# Reading a nanobody interface, side chain by side chain

Our target is the phage head closure protein from Erysipelothrix.

Target sequence: MNIPKSKSSTSIPSYTSGKIELYEENQTRGDYPLDYLKPLFVAIWYNEISIGDKLKFEFETRSNHEVRKIRIQQIPNIDSRYVVKLEEVYYRIFNIFHGYDKNGFAISDITLTYYPNPILEV

Starting nanobody, numbered sequentially along the chain: EVQLVESGGGLVQPGGSLRLSCAASGRTSSLNIRAWFRQAPGQEREFVAGIFWTLRYPLYADSVRGRFTNSRDNSKNTLYLQMNSLRAEDTAVYYCAAGRASVLDLSEVRRSEYYWGQGTLVTVSS

This is the structural model for those sequences.
């Protein structure tokens, strides 16, 4: 049965895996600019969701680091410019899908790949 | 210190429109939320609309959803509130607020601590 619209406020998604924090990637000035991360000072609740085995294998073979996929409330302006801090590890946004869950609630699904050697704005 | 200056209030007929502005100055880089609150005579100050600045993610009280629109101009460090289809119950002093909400949700925004402007009066009357 296909019910595209939400049926009740009690079906509102509960994001229980934890919180992520967002950072904006910027560059220092000069002849040899370095990337650094500027915090947005806000946390967002998330759920971890499954990744297909083929994609997971491809990324983890190349990078020796886990790829992860998460779901958050839909925030349309999140794109690949942002870096995600998750469980004290930094991740680049490889892909983001802004859509709706099976109950019709707006969500963003984000595929995360490892972000090495973060330099943080103090 | 952070300073917030509201403008754009005035007298308007029901069904009319106003645009409020709030220019911010001082050290705002660590403040992730800007908001409008209002206070009618004899009432407690209530949340109207807010925006998470960098993400441009808006939040609205149910009473204004669909009628009021937040926007921002980052180059002028200015928050706007476009108020359409105004009603008598919208009459209040409107306050601009800037603060830091730890989690991106409405309950956190409502209970956060803010720097406040001096307010601008909006009167909706025939």
């Amino acid at each position: 049965m296909n019910i595209p619209k939400s049926k009740s406020s009690t079906s509102i998604p509960s994001y229980t895996s934890g919180k992520i924090e967002l950072y904006e990637e910027n560059q220092t000035r000069g002849d040899y600019p370095l990337d650094y991360l500027k915090p947005l000072f806000v946390a967002i609740w998330y759920n971890e969701i499954s990744i297909g085995d083929k994609l997971k294998f491809e990324f983890e073979t190349r990078s020796n680091h886990e790829v992860r996929k998460i779901r958050i409330q839909q925030i349309p302006n999140i794109d690949s410019r942002y870096v995600v801090k998750l469980e004290e590890v930094y991740y680049r946004i490889f892909n983001i899908f802004h859509g709706y869950d099976k109950n019709g609630f707006a969500i963003s699904d984000i595929t995360l790949t490892y972000y090495p050697n973060p330099i943080l704005e103090v | 210190e952070v300073q917030l200056v509201e403008s754009g209030g005035g007298l308007v007929q029901p069904g009319g429109s106003l645009r409020l502005s709030c220019a911010a100055s001082g050290r705002t880089s660590s403040l992730n939320i800007r908001a409008w609150f209002r206070q009618a005579p004899g009432q407690e100050r209530e949340f109207v609309a807010g925006i998470f600045w960098t993400l441009r993610y808006p939040l609205y009280a149910d009473s204004v959803r669909g009628r009021f629109t937040n926007s921002r101009d980052n180059s002028k460090n200015t928050l706007y509130l476009q108020m359409n289809s105004l009603r008598a119950e919208d009459t209040a002093v409107y306050y601009c607020a800037a603060g830091r909400a730890s989690v991106l949700d409405l309950s956190e925004v409502r209970r956060s601590e803010y720097y406040w402007g001096q307010g601008t009066l909006v009167t909706v009357s025939s």

Every structure and outcome you meet here is a prediction, and none comes from an experiment.

## 1. F52->I + Y57->H

We begin with two replacements in the binder's CDR2, F52->I + Y57->H, and the design ranks about the same. F52 rests against target V42, which isoleucine only grazes. Histidine keeps the tyrosine's contact with target I75 but drops its hydrogen bond to Q73. Other contacts shift too, and the losses don't explain the even result. The starting nanobody remains our template, the design we build on.

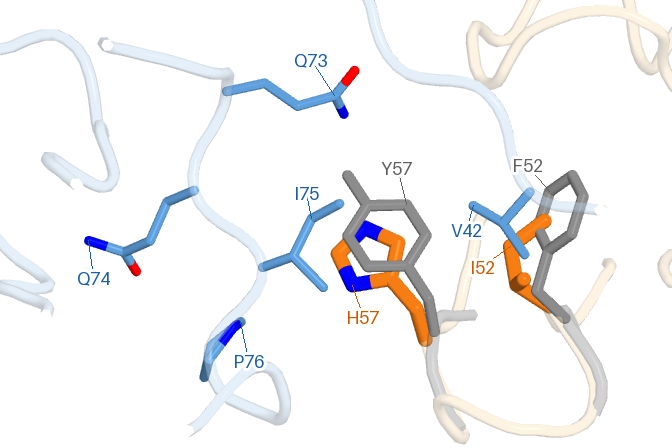
F52->I + Y57->H beside target V42, Q73 and I75, with old side chains gray, new ones orange and target residues blue. Throughout, dashed lines are the polar contacts of just the one model drawn; the discussion ignores those that don't recur across predictions.

## 2. N32->I + F52->V + R100->F + L104->T

Now all three loops change, with N32->I + F52->V + R100->F + L104->T, and the result ranks far worse. In the template, binder N32 hydrogen-bonds to the backbone of target F41, while binder R100, F52 and L104 lie against target F41, V42 and I44, respectively. The variant cannot be placed reliably on the target, so we cannot tell which replacement matters most.

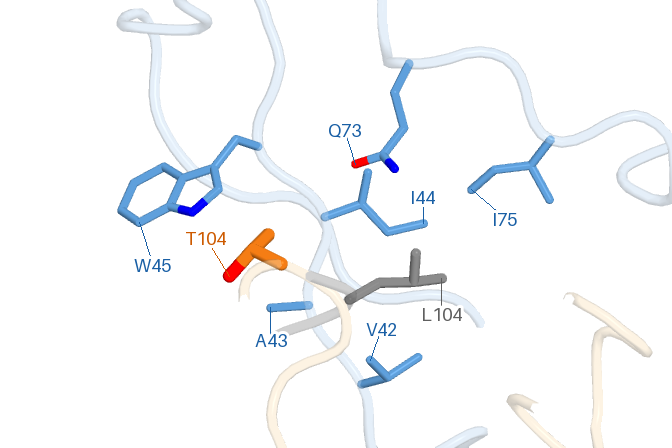
L104->T near target V42, A43 and I44, with the variant laid onto the template's pose.

## 3. L55->W

A single replacement, L55->W, is strongly disfavored by the calculation. Consider where this CDR2 leucine sits: its side chain nestles among target L22, L40 and Y82, and its backbone hydrogen-bonds to target N77. With tryptophan, no convincing complex emerges. Both residues are hydrophobic, so the likely trouble is fitting a broad double ring into that space.

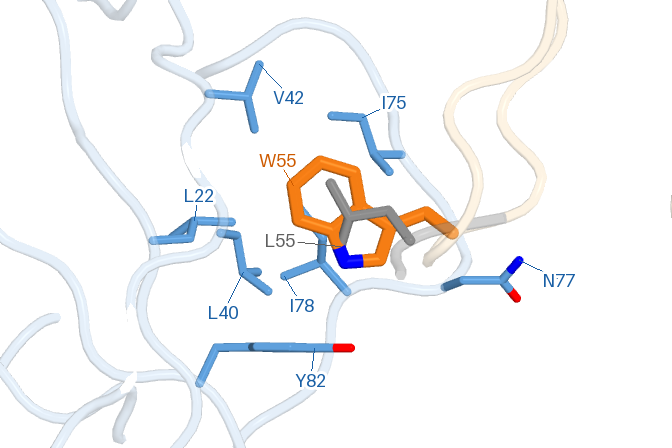
L55->W among target L22, L40, N77 and Y82.

## 4. R56->Y + Y57->A

Next comes R56->Y + Y57->A, which ranks lower. Binder position 56 only brushes target N77, before and after. Alanine at 57 still touches target I75 but cannot hydrogen-bond to Q73. Notice the neighbors: binder T54 loses target L40, and binder L55 loses target N77 and Y82. CDR3 picks up contacts, but perhaps these cannot make up for a loosened CDR2.

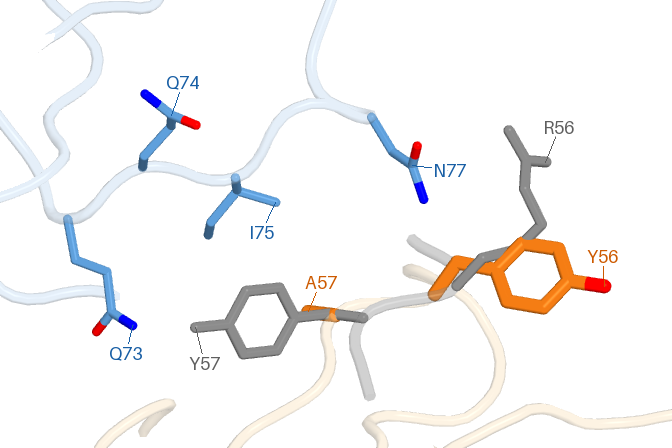
R56->Y + Y57->A beside target Q73, I75 and N77.

## 5. S29->T + S30->G + Y57->A + V103->I

With S29->T + S30->G + Y57->A + V103->I, the design is expected to be a much weaker binder. In the template, binder S30 meets target F41, which S29 just skims; binder Y57 engages target Q73 and I75, and binder V103 leans on target W45. The variant has no dependable placement. Losing the tyrosine ring or making CDR1 more flexible could contribute, but neither is isolated here.

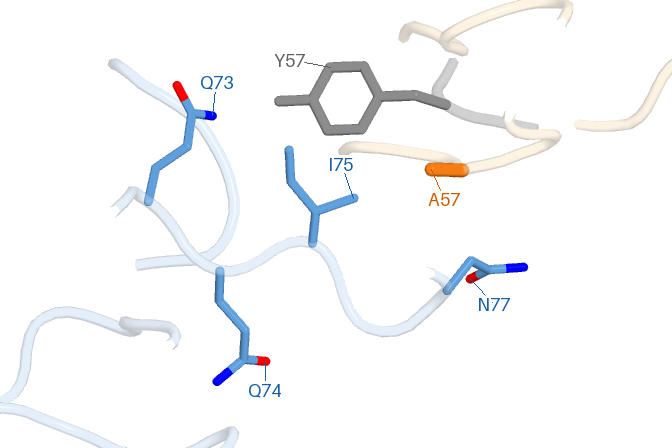
Y57->A near target Q73, Q74, I75 and N77.

## 6. L55->F

Back at the CDR2 leucine, L55->F ranks worse. Phenylalanine preserves the contacts with target L22 and L40 and the backbone hydrogen bond to N77, but trades Y82 for I75. Put this beside tryptophan: the smaller ring costs less, yet both lose to leucine. That suggests a patch shaped for a compact, branched side chain.

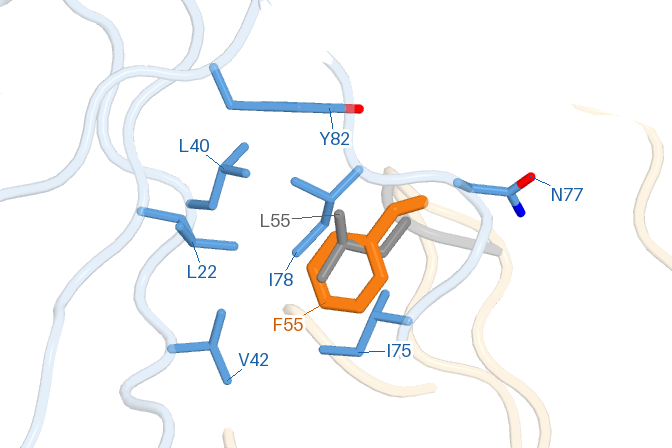
L55->F among target L22, L40, I75 and Y82.

## 7. L104->Y

Over in CDR3, L104->Y ranks far lower. The leucine makes a backbone-to-backbone hydrogen bond with A43, in a target strand, and lays its side chain against target I44. The tyrosine variant finds no trustworthy binding position. Plausibly, a long aromatic side chain cannot fit while the two backbones stay that close.

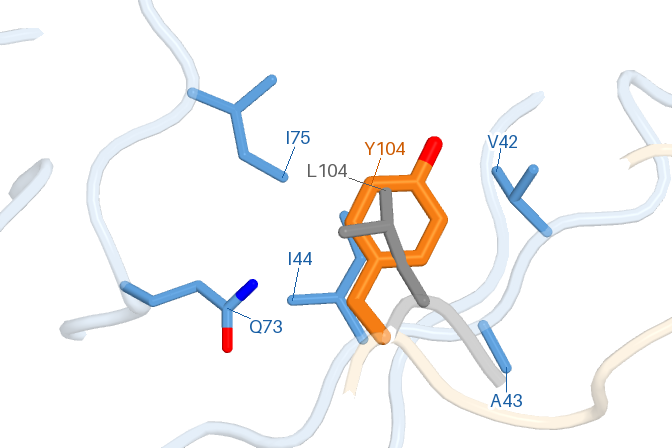
L104->Y beside target V42, A43 and I44.

## 8. N32->T + L55->R

The calculation heavily disfavors our next pair, N32->T + L55->R. Its complex is too uncertain to read, so we reason from the template. Threonine may not reach the backbone of target F41 as asparagine does, and arginine would bring a charge among target L22, L40 and Y82. Either could be costly.

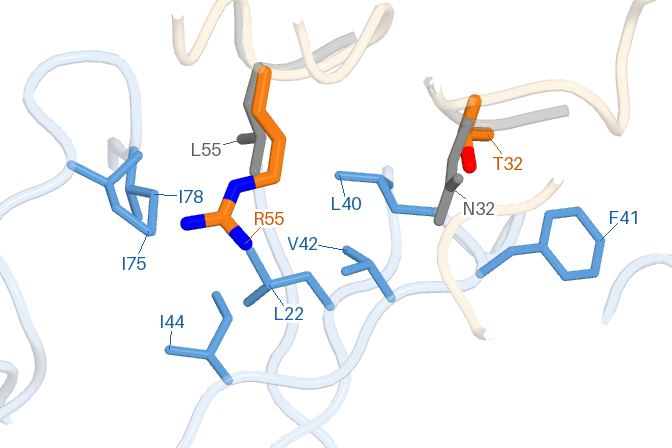
N32->T + L55->R near target L22, L40 and F41, with the variant laid onto the template's pose.

## 9. L104->I

Returning to CDR3, L104->I ranks better. Isoleucine keeps the backbone bond to target A43 and the contact with I44, and adds V42. Next door, binder V103 now reaches target I44 too. The side chain is the same size, but it branches closer to the backbone, which seems to suit this hydrophobic strand. This design becomes the template.

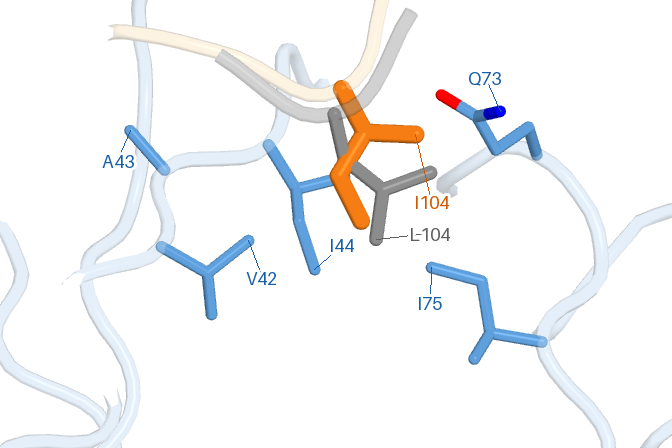
L104->I beside target V42, A43 and I44.

## 10. N32->D + L55->Y + R100->P + S102->R

Here we have N32->D + L55->Y + R100->P + S102->R, and it ranks much worse. In the template, binder N32 and R100 engage target F41, binder L55 occupies its hydrophobic patch, and binder S102 now hardly meets target A43. No reliable arrangement is predicted for the variant. Another ring at 55 is a reasonable suspect, though proline could also distort CDR3.

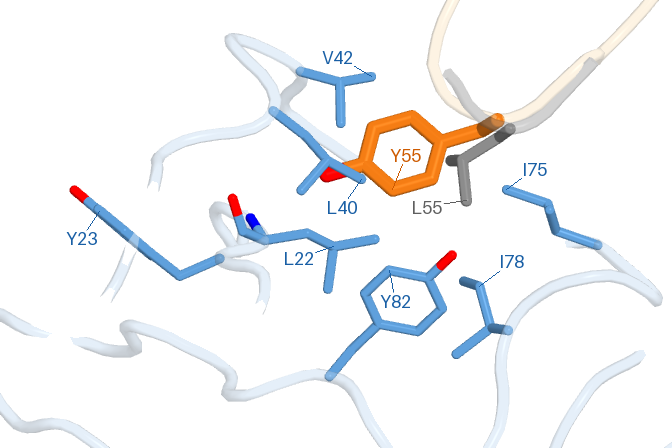
L55->Y among target L22, L40 and Y82, with the variant laid onto the template's pose.

## 11. T54->L + S102->D

The pair T54->L + S102->D is expected to give a stronger binder. Leucine touches target L40 as threonine does, but offers more hydrophobic surface. Aspartate restores a hydrogen bond to target A43, backbone to backbone, so its charge has no evident partner.

CDR2 also resettles: binder L55 gives up target L40 for N77, R56 now bonds to target N77 through its own backbone, and Y57 loses its bond to target Q73. We cannot divide the credit, and both replacements enter the template.

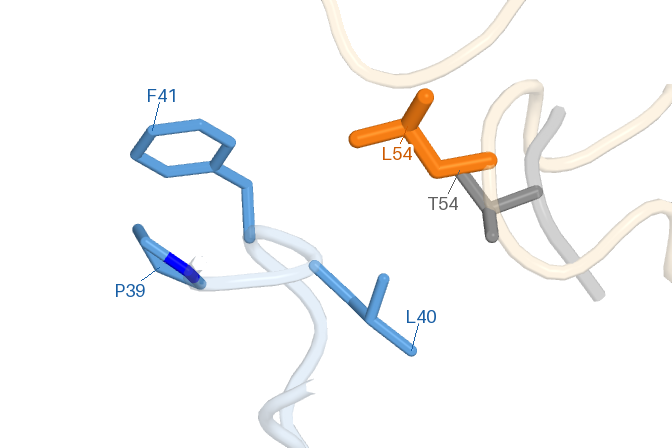
T54->L near target P39, L40 and F41.

## 12. F52->Y + R56->E + A101->V + S112->G

Taken together, F52->Y + R56->E + A101->V + S112->G rank higher. Tyrosine keeps an aromatic ring on target V42. Glutamate reverses the charge at 56 yet retains the bond to target N77, which uses the binder's backbone. Binder positions 101 and 112 have no lasting target contact before or after, and binder V103 slips off target A43. The contacts don't explain this gain, but all four replacements carry forward.

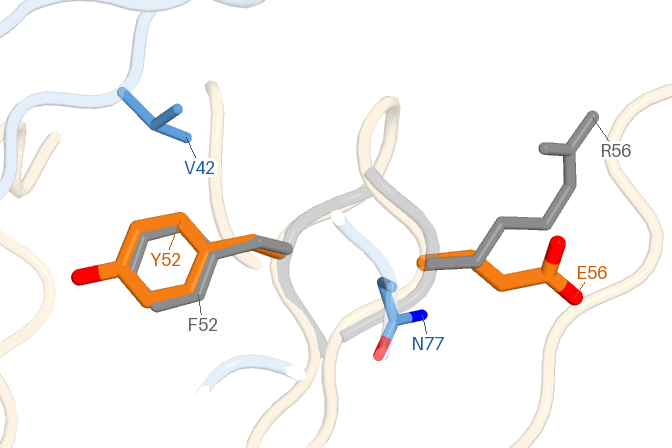
F52->Y + R56->E beside target V42 and N77.

## 13. V103->D

What about V103->D? It is disfavored by the calculation. This CDR3 valine lies against target K19 and W45. Aspartate stays with the lysine and even forms a salt bridge, but lets go of the tryptophan. Charged groups give up favorable interactions with water when they pair, so the bridge probably fails to repay the lost hydrophobic contact.

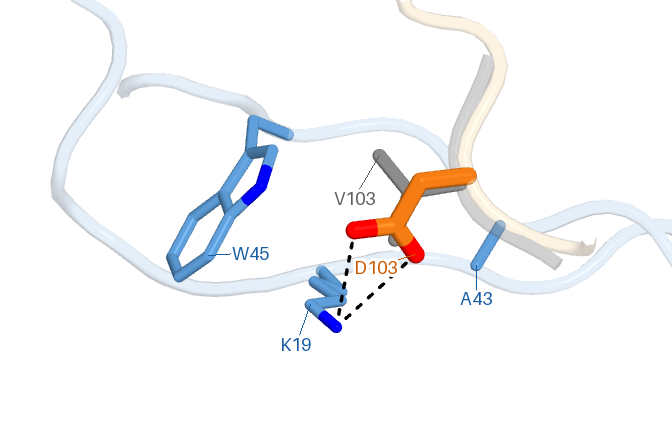
V103->D beside target K19, A43 and W45.

## 14. Y52->H + L54->I + E56->G + D102->R

The combination Y52->H + L54->I + E56->G + D102->R ranks far lower. In the template, binder Y52 covers target V42, binder L54 spans target L40 and F41, and the backbones of binder E56 and D102 bond to target N77 and A43. The variant's placement is unresolved. Altered packing, a floppier CDR2 or the charge reversal at 102 might each contribute.

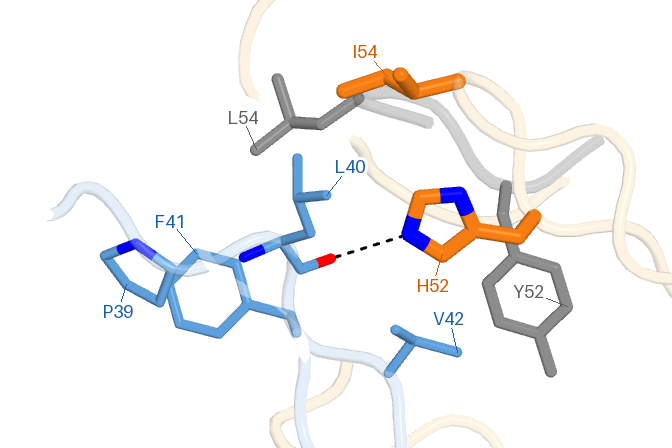
Y52->H + L54->I near target L40, F41 and V42.

## 15. Y52->M + V103->I

With Y52->M + V103->I, we get a design that ranks far worse. Methionine loses the tyrosine's hold on target V42 and finds no stable substitute. Isoleucine touches target A43 instead of K19 and W45. Both new residues are hydrophobic, so shape may be the issue, although we cannot separate their effects.

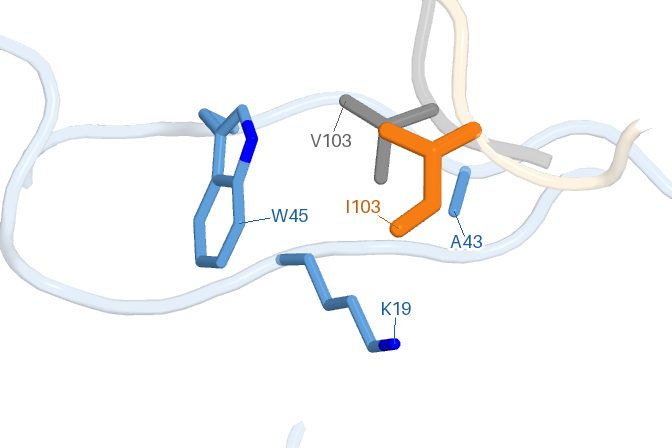
V103->I beside target K19, A43 and W45.

## What this target wants from a binder

Our best design is the template from trial 12. It carries F52->Y + T54->L + R56->E + A101->V + S102->D + L104->I + S112->G, ranks far better than the start, and has a confidently predicted interface.

Final sequence: EVQLVESGGGLVQPGGSLRLSCAASGRTSSLNIRAWFRQAPGQEREFVAGIYWLLEYPLYADSVRGRFTNSRDNSKNTLYLQMNSLRAEDTAVYYCAAGRVDVIDLSEVRRGEYYWGQGTLVTVSS

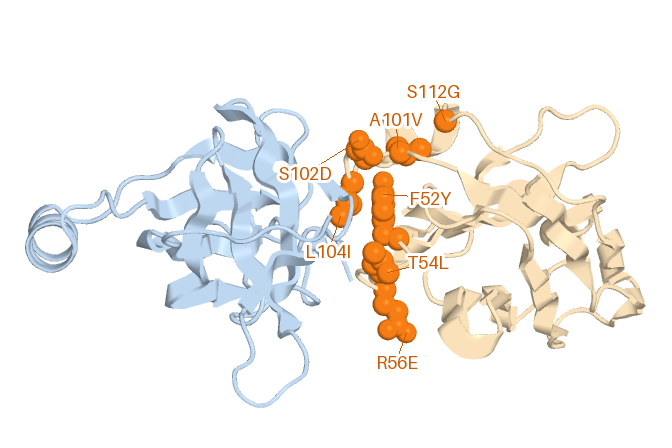
The whole final complex, with the target pale blue, the binder pale orange and side chains that differ from the start as orange spheres.

So what should you take home? The predictions favor well-fitted hydrophobic side chains supported by backbone hydrogen bonds. In CDR3, binder D102 and I104 pair with the backbone of target A43. Isoleucine at 104, against target V42 and I44, is the one improvement traced to a single replacement. Valine is favored at 103, against target K19 and W45.

In CDR2, the predictions favor leucine at 55, against target L22, N77 and Y82. Around it, binder L54 covers target L40 and F41, Y52 sets a ring on target V42, and Y57 lies on target I75 and N77 while bonding to the backbone of Q74. Binder E56 and, in CDR1, N32 add hydrogen bonds to target N77 and F41. These surrounding positions change only in groups, so their preferences are less certain.

What the predictions disfavor is aromatic bulk at binder positions 55 and 104, and a salt bridge at 103 bought at the expense of the contact with target W45.